# Designing a minibinder for ribosomal protein uL6

The target is the large ribosomal subunit protein uL6 from the Patescibacteria group.

Target sequence: MARMGKQPVLLPEGVTAEVSAGAIGISGPKGTLQRKLPRGLAVTTVADSLVVEKKKNTKDADALQGTIRAHILNMVSGVTQGWEKKLEIVGAGYRAEMKDGKLVLAIGYSHPVIFDAPEGISFAVEKLDITVAGADREVVGQTAARIRAARPPDVYKGKGIRYKGEVVRKKPGKQAAKVGE

Starting binder sequence: DDEAKAKAAMEEIVKEAEKELKEIEKKGGGAMREFIQANLKKLKKMKDPEKARLFLENIIEIAAQQ

Backbone model:
Amino acid sequence: MARMGKQPVLLPEGVTAEVSAGAIGISGPKGTLQRKLPRGLAVTTVADSLVVEKKKNTKDADALQGTIRAHILNMVSGVTQGWEKKLEIVGAGYRAEMKDGKLVLAIGYSHPVIFDAPEGISFAVEKLDITVAGADREVVGQTAARIRAARPPDVYKGKGIRYKGEVVRKKPGKQAAKVGE
Amino acid sequence: DDEAKAKAAMEEIVKEAEKELKEIEKKGGGAMREFIQANLKKLKKMKDPEKARLFLENIIEIAAQQ
């Protein structure tokens, strides 16, 4: 196979595609995703596969063809396996729970911080671990980022909300001898 | 003759898929396991070795997105 962007995508079991002028929809067990296609590209169905076709034969079109094919694979992965981001809460007295379908955080403010799941997104809480899951990778990432931003880890003790595996501590407490002028 | 060659090629592809996809299945969670199992079954029903090899490559690519 000489070109990755031209390589057909055979749809896995349980996945269907709807191709329209300027857009493609991918449906699977975990949901349905839609994406607008840039001008200069079309997606066609050949037998039971999808092919990203260029309308012009340029280097820019070659790169874009590969990018759109990669997005289609990402969408298929999302509707079959889903995407998730894991967060963890660190800090004495901090906690998370699901209440009435909403994520409720006790993270040091005078009031609870409450998040509604965007359409297509679900939250799961186990102890201090929060899982954000959905078929749309971008929305999963954006939602996880918003939750982390509610209380980012502090630079000394690392209290707050972090991505699972995030390297947090940056400053030791050695600057205590720093005396004001 | 051609049919016999296609059968032999399919048997080799299925053996390769069982090895590679089972390794991916062991590393994944429940959704990955279901995905792999369903698509291995689909692969085994295919008769065209060229399509089957492309399908196997696609399944591996999709799983690798994770």
């Amino acid at each position: 196979m000489a070109r990755m962007g031209k390589q057909p995508v055979l749809l896995p079991e349980g996945v269907t595609a709807e191709v329209s002028a300027g857009a493609i929809g991918i449906s699977g067990p975990k949901g349905t995703l839609q994406r607008k296609l840039p001008r200069g590209l079309a997606v066609t169905t050949v037998a039971d596969s999808l092919v990203v076709e260029k309308k012009k034969n340029t280097k820019d079109a070659d790169a874009l063809q590969g990018t759109i094919r990669a997005h289609i694979l990402n969408m298929v992965s999302g509707v079959t396996q889903g995407w998730e981001k894991k967060l963890e809460i660190v800090g004495a007295g901090y906690r998370a729970e699901m209440k009435d379908g909403k994520l409720v955080l006790a993270i040091g403010y005078s009031h609870p911080v409450i998040f509604d799941a965007p359409e297509g997104i679900s939250f799961a809480v186990e102890k201090l671990d929060i899982t954000v899951a959905g078929a749309d990778r971008e929305v999963v990432g954006q939602t996880a980022a918003r939750i982390r931003a509610a209380r980012p880890p502090d630079v000394y003790k690392g209290k707050g909300i972090r991505y699972k595996g995030e390297v947090v501590r940056k400053k030791p407490g050695k600057q205590a001898a720093k005396v004001g002028e | 003759d051609d049919e016999a060659k296609a059968k032999a090629a399919m048997e080799e592809i299925v053996k390769e898929a069982e090895k590679e996809l089972k390794e991916i299945e062991k590393k994944g969670g429940g959704a990955m396991r279901e995905f792999i199992q369903a698509n291995l079954k689909k692969l085994k029903k295919m008769k065209d070795p060229e399509k089957a090899r492309l399908f196997l490559e696609n399944i591996i690519e999709i799983a690798a997105q994770q």

Every structure and binding effect described here is computed, and none has been measured.

## Helix 3 and the neighboring end of helix 2

Round 1 makes the binder mutations N58T and Q65L, both in helix 3, and comes out ahead of the starting design in the prediction. Asn58 hydrogen-bonds to the backbone of target Leu10, whereas Thr58 rests against that residue and keeps the contact with target Val9. Leu65 gives up glutamine's contacts with target Asn74 and Ser77 but stays on Leu73 and Trp83. A nonpolar side chain plausibly suits that hydrophobic pair, although neither mutation can be credited alone. Both are carried forward.

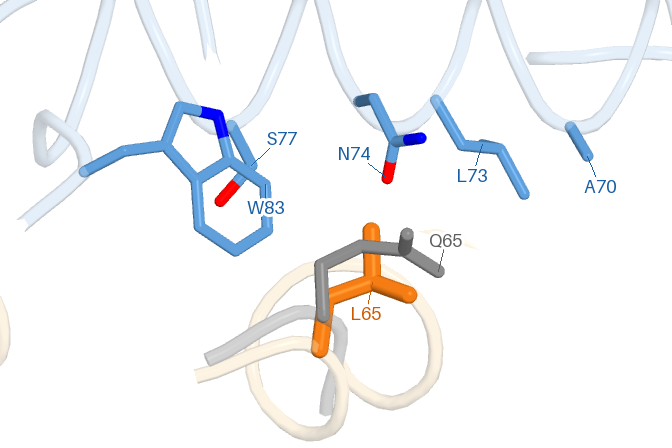
Q65L near target Leu73 and Trp83, with the old side chain in gray, the new one in orange and target residues in blue. Throughout, dashed lines are the polar contacts of just the one model drawn; the text counts only contacts that most of the models share.

Round 2 tries K42H with I62Y and falls far behind the best design so far in the prediction. Binder Lys42, in helix 2, normally hydrogen-bonds to the backbone of target Leu11, and binder Ile62 sits among target Pro12, Leu73, Val76 and Ser77. The variant cannot be placed reliably, so its contacts are unknown. Tyrosine may be too large for the isoleucine's site.

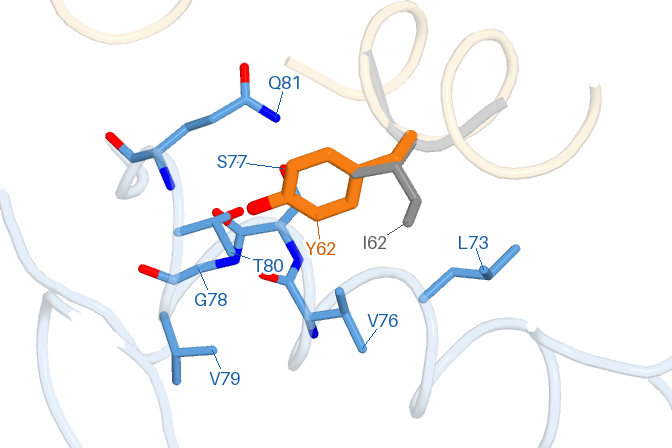
I62Y laid onto the earlier design's pose, beside target Leu73, Val76 and Ser77.

In round 3, K42H and L54T are predicted to destabilize the complex. His42 hydrogen-bonds to target Glu13 in place of the Leu11 backbone. In helix 3, Leu54 covers target Gln7, Pro8 and Leu10, but the shorter Thr54 reaches only Leu10. Either loss could matter, and neither mutation is kept.

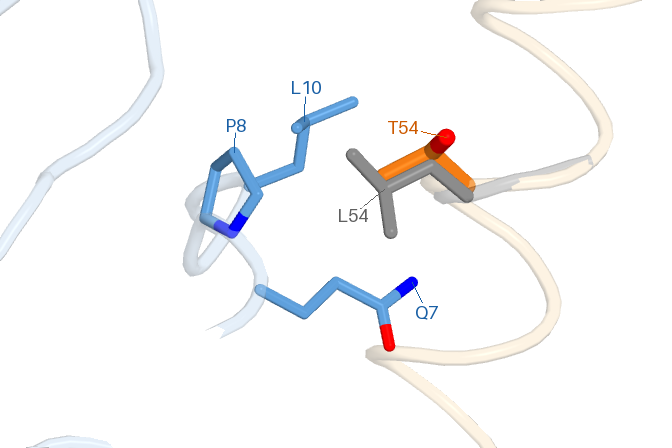
L54T beside target Gln7, Pro8 and Leu10.

Round 4, with T58I and A63S, is predicted to be about level with the best design so far, which stays in place. Ile58 only grazes target Val9, Leu10 and nearby residues, where threonine makes steadier contact. Binder position 63 brushes target Gln81 as either alanine or serine. Position 58 seems to tolerate another compact, branched side chain, even without a hydroxyl.

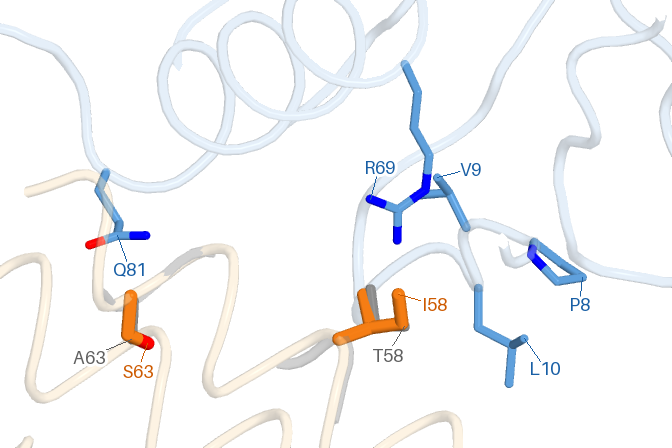
T58I and A63S with target Val9, Leu10 and Gln81.

Round 5 introduces K51R and I62V, which together are predicted to stabilize the complex. Lys51 lies against target Leu10 and forms a salt bridge with target Asp48. Arg51 only skims that area, and binder Lys42 takes over the salt bridge. Val62 keeps target Val76 and Ser77 but no longer reaches Pro12 or Leu73. The new charge pairing may help, though the contacts do not clearly explain the gain. Both mutations join the best design so far.

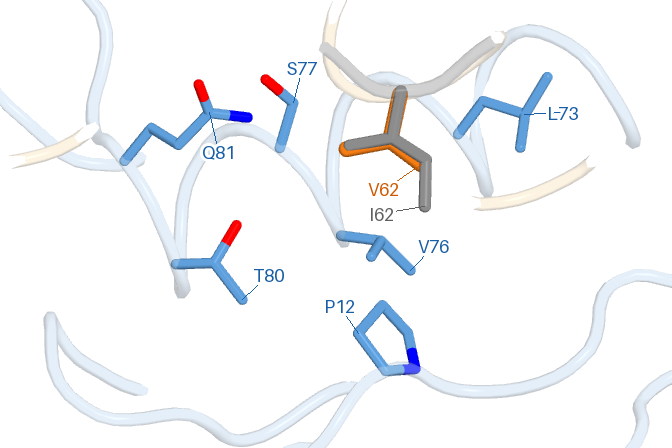
I62V among target Pro12, Leu73, Val76 and Ser77.

## The binder's C-terminus and the rim of the interface

With L65F and Q66T, round 6 comes out behind in the prediction. Phe65 loses leucine's contact with target Leu73 and meets Trp83 only lightly. Gln66, the binder's last residue, hydrogen-bonds to target Ser77 and the Gly82 backbone while lying against Gln81 and Trp83. Thr66 holds none of these contacts, probably because it is too short.

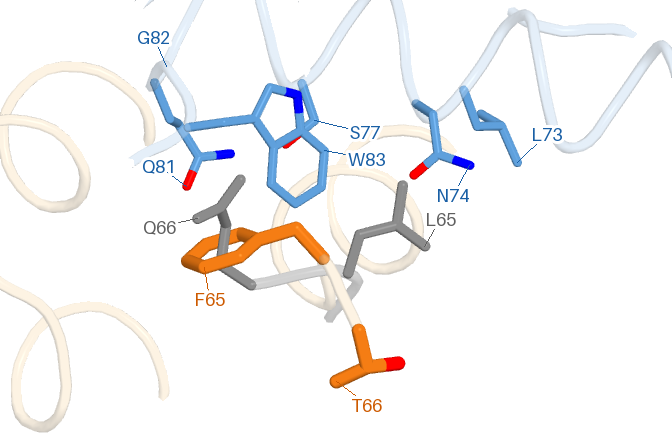
L65F and Q66T near target Leu73, Ser77, Gly82 and Trp83.

Round 7 pairs M32R with L54I and leaves predicted stability about the same. Met32 rests on target Gln81, which Arg32 hardly reaches. Ile54 shifts from target Gln7 and Leu10 to Pro8, perhaps exchanging one hydrophobic contact for a comparable one. The pair is not adopted.

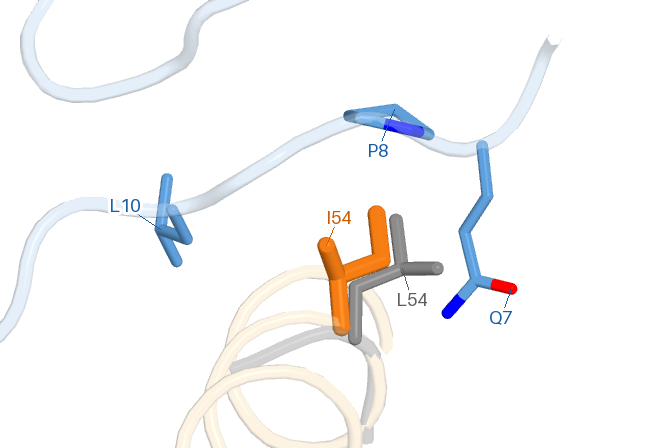
L54I next to target Gln7, Pro8 and Leu10.

A17G and E57V, in round 8, make little difference to the prediction and are set aside. Binder position 17, in helix 1, has no lasting contact with the target before or after. Val57 cannot make glutamate's hydrogen bond to target Gln7, and the salt bridge from binder Lys42 to target Asp48 also disappears. Neither interaction appears essential, which cautions against crediting round 5 to that bridge.

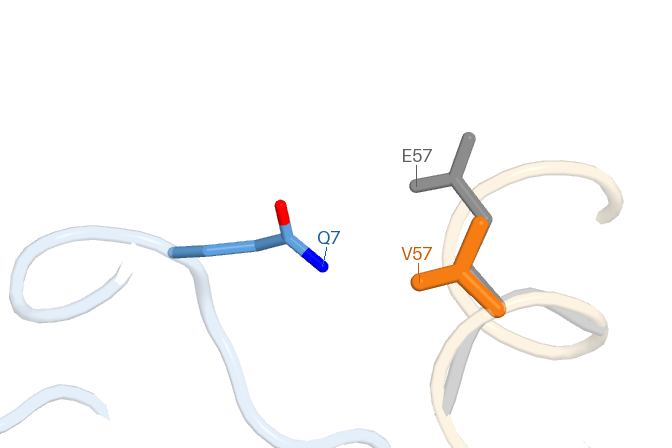
E57V beside target Gln7.

## The central face of helix 3

Round 9 combines E61F and L65N, and the pair is predicted to destabilize the complex. Glu61 forms a salt bridge with target Arg69 and leans on Leu73. Phe61 touches target Leu73 and Ser77 but has no charge to offer the arginine. Asn65 keeps target Trp83 and loses Leu73. The missing charge pair and the reduced hydrophobic cover are both plausible costs.

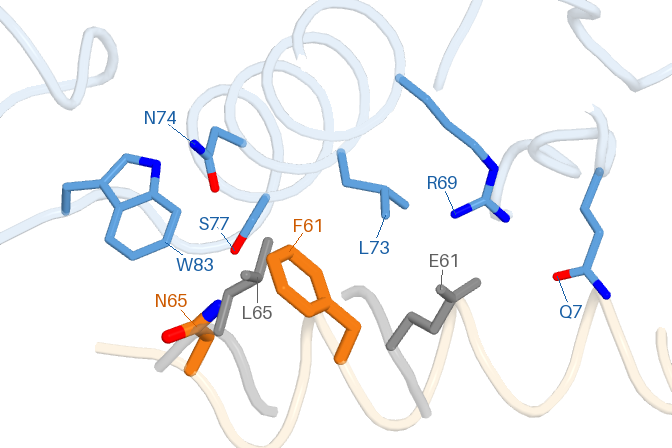
E61F and L65N with target Arg69, Leu73 and Trp83.

In round 10, T58F and I59L put the design far behind in the prediction. In the best design so far, Thr58 hydrogen-bonds to the backbone of target Leu10. Phe58 loses that bond and spreads across target Val9, Pro12, Leu73 and Val76, while Leu59 stays on target Pro12 as isoleucine does. Binder Leu54 also loses target Leu10, suggesting that the ring disturbs how the helix sits. Touching more residues need not mean fitting better.

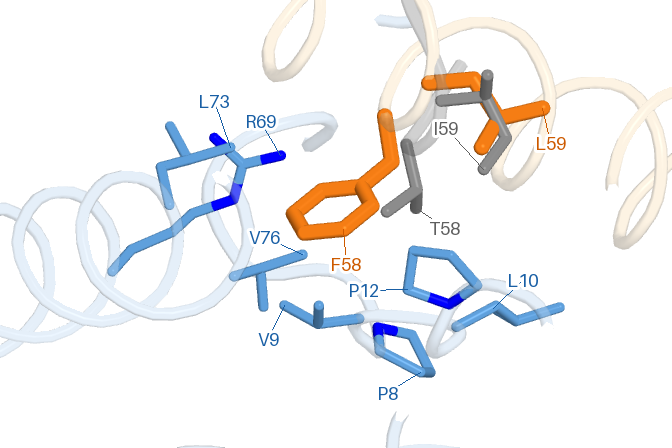
T58F and I59L among target Val9, Leu10, Pro12 and Val76.

## Helix 2 and the polar contacts around it

Round 11 brings in E57Q and Q66Y and comes out behind in the prediction. Gln57 preserves the hydrogen bond to target Gln7. Tyr66 retains only target Gln81, losing Trp83 and the hydrogen bonds to Ser77 and Gly82. The contacts therefore point to binder position 66 as the likelier cause.

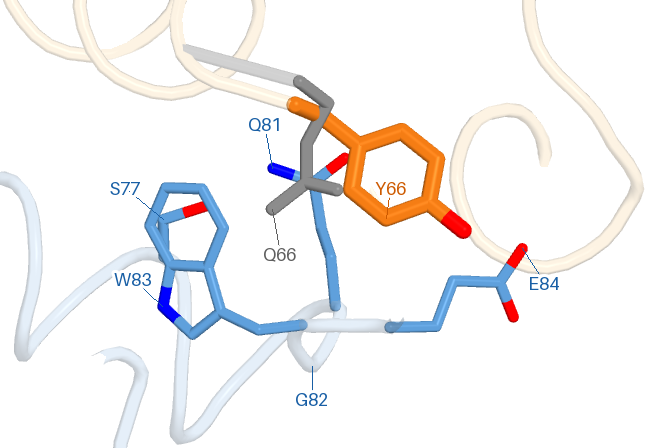
Q66Y near target Ser77, Gln81, Gly82 and Trp83.

Round 12 makes F35V and L54Y, which are predicted to destabilize the complex greatly. From helix 2, Phe35 spans Pro12 in a target loop and Thr80 and Gln81 in a target helix. The smaller Val35 has no lasting contact with any of them. Tyr54 lies on target Gln7 and Pro8 but leaves Leu10. Losing the ring that joins loop and helix is a likely cost, though the tyrosine may contribute.

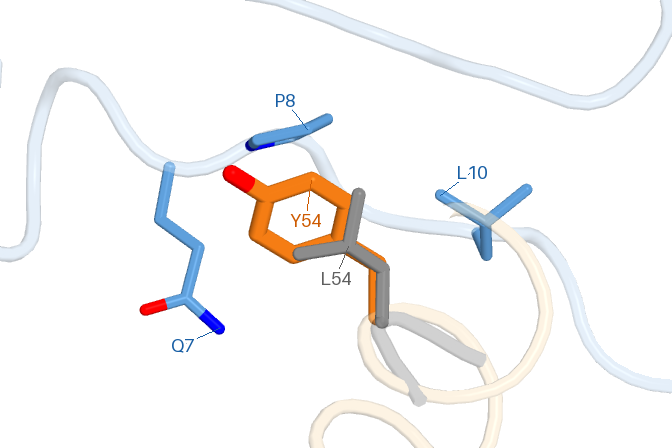
L54Y alongside target Gln7, Pro8 and Leu10.

F35Y and K42F leave round 13 far behind in the prediction. No dependable bound arrangement emerges, so only the old contacts offer clues. Tyr35 would bring a hydroxyl into the site by target Pro12 and Thr80. Phe42 could reproduce neither lysine's hydrogen bond to the target Leu11 backbone nor its salt bridge with Asp48.

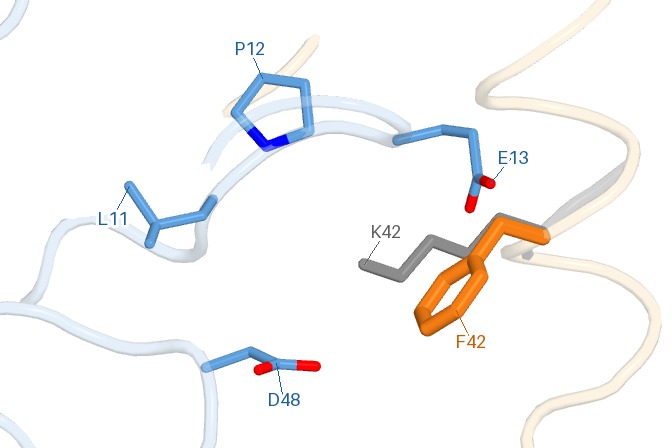
K42F overlaid on the earlier design's pose, near target Leu11, Glu13 and Asp48.

## Contacts across both binding helices

For round 14, with T58R and E61T, the prediction is a large destabilization. The variant's position on the target is uncertain. Arginine would put a long, charged side chain where Thr58 fits against target Val9 and Leu10, and Thr61 removes the acidic partner of target Arg69. Crowding and charge repulsion are both possible.

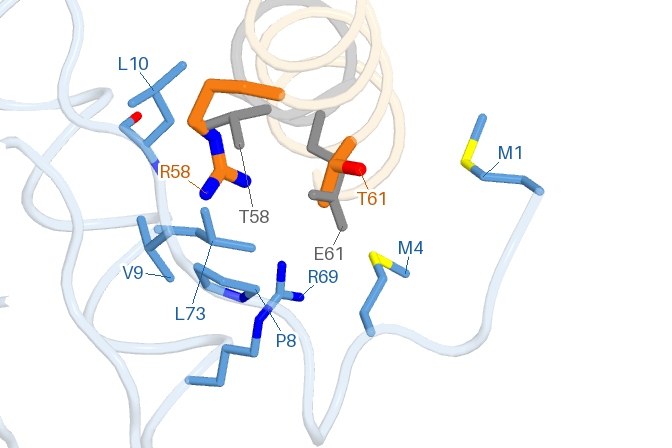
T58R and E61T with target Val9, Leu10, Arg69 and Leu73.

Round 15 tests F35T with Q66N and comes out far behind in the prediction. Thr35 loses target Pro12 and only brushes Thr80 and Gln81. Asn66 has glutamine's amide on a shorter chain and misses the hydrogen bonds to target Ser77 and Gly82, suggesting that reach matters along with chemistry. A new salt bridge from binder Arg51 to target Asp48 does not make up the difference.

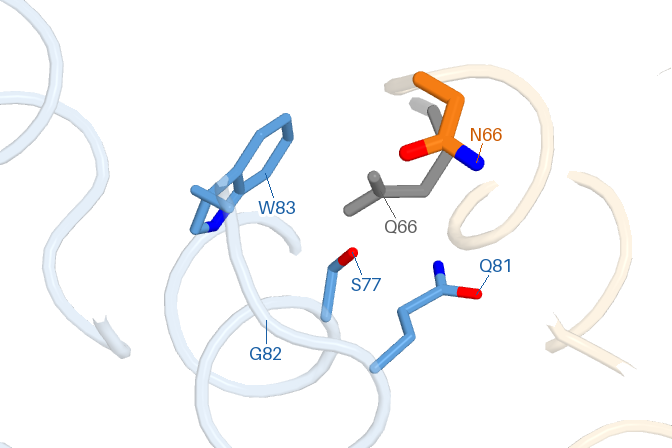
Q66N beside target Ser77, Gln81, Gly82 and Trp83.

In round 16, A17G and V62I leave the prediction essentially unchanged and are not kept. Gly17, like alanine, makes no lasting target contact. Ile62 regains target Pro12 and Leu73, while binder Phe55 loses its contact with that proline. Valine and isoleucine both seem acceptable here, so the smaller side chain alone is unlikely to explain round 5.

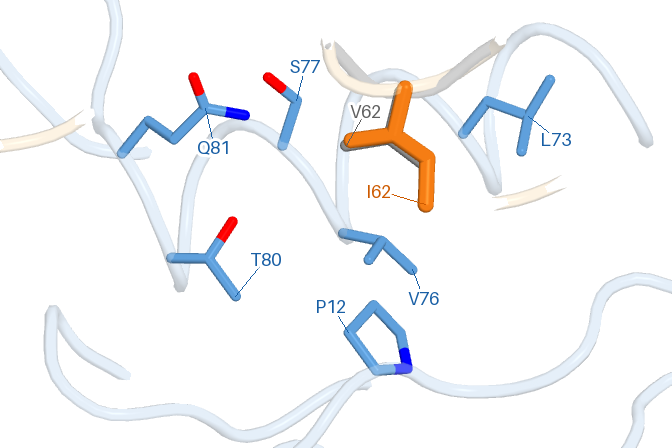
V62I among target Pro12, Leu73, Val76 and Ser77.

Round 17 combines F35L with E61D and is predicted to destabilize the complex severely. The model gives no trustworthy placement from which to read new contacts. Both mutations preserve general character while reducing size, so Leu35 may fail to span target Pro12, Thr80 and Gln81, and Asp61 may fall short of target Arg69.

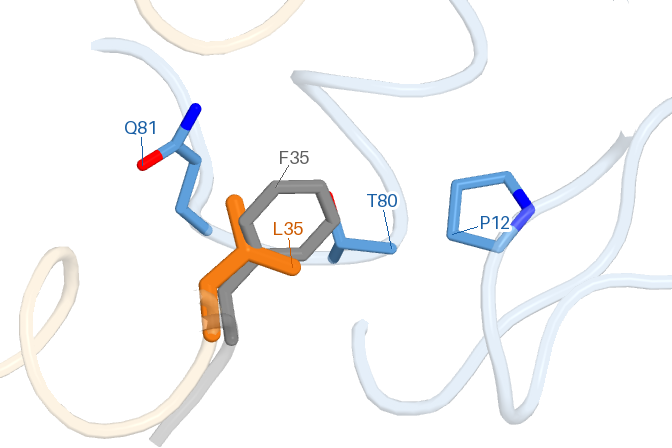
F35L near target Pro12, Thr80 and Gln81.

With K42L and L54S, round 18 lands far behind in the prediction. How this variant would sit is unclear. Leucine cannot make lysine's polar contacts with target Leu11 and Asp48, and serine offers little to replace Leu54's hydrophobic contact with target Leu10. Either change could be responsible.

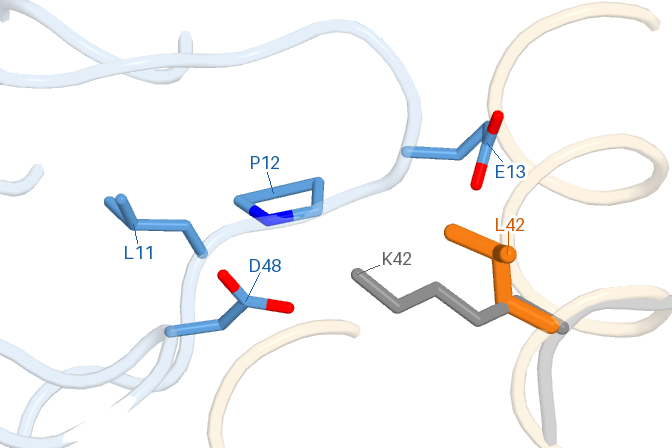
K42L superimposed on the earlier design's pose, beside target Leu11, Glu13 and Asp48.

## The whole interface

The best design overall comes from round 5 and carries K51R, N58T, I62V and Q65L. It comes out far ahead of the starting design in the prediction, and its interface is modelled with confidence.

Final binder sequence: DDEAKAKAAMEEIVKEAEKELKEIEKKGGGAMREFIQANLKKLKKMKDPERARLFLETIIEVAALQ

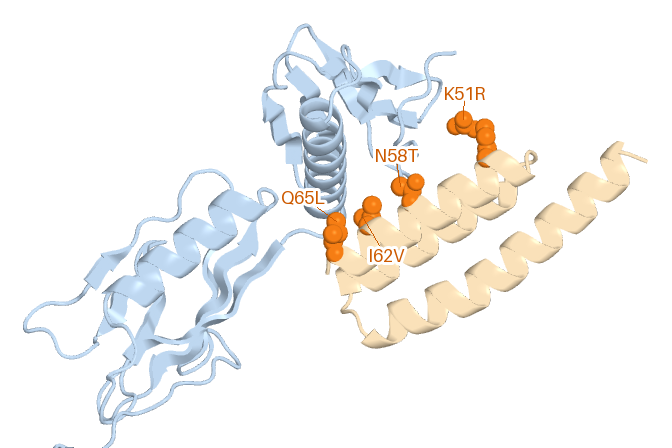
The final complex, with the target in pale blue, the binder in pale orange and side chains that differ from the start as orange spheres.

The predictions favor a binder whose helices 2 and 3 cover both the target loop from Gln7 to Glu13 and the target surface from Arg69 to Trp83. Because the mutations come in pairs, preferences at single positions are inferences. For packing, the binder does best with phenylalanine at 35, leucine or isoleucine at 54, a compact branched residue such as threonine at 58, valine or isoleucine at 62, and leucine at 65. Binder Phe55 and Ile59 complete the hydrophobic cover of target Pro12.

Around this core, the predictions favor polar side chains with enough reach: binder Lys42 for the target Leu11 backbone, binder Glu61 for target Arg69, and binder Gln66 for target Ser77 and Gly82. Binder positions 17, 32, 57 and 63 appear more forgiving. The changes to avoid are bulky residues at 58 or 62, small polar ones at 54, replacements for Phe35, and anything that shortens or removes the polar groups at 42, 61 and 66.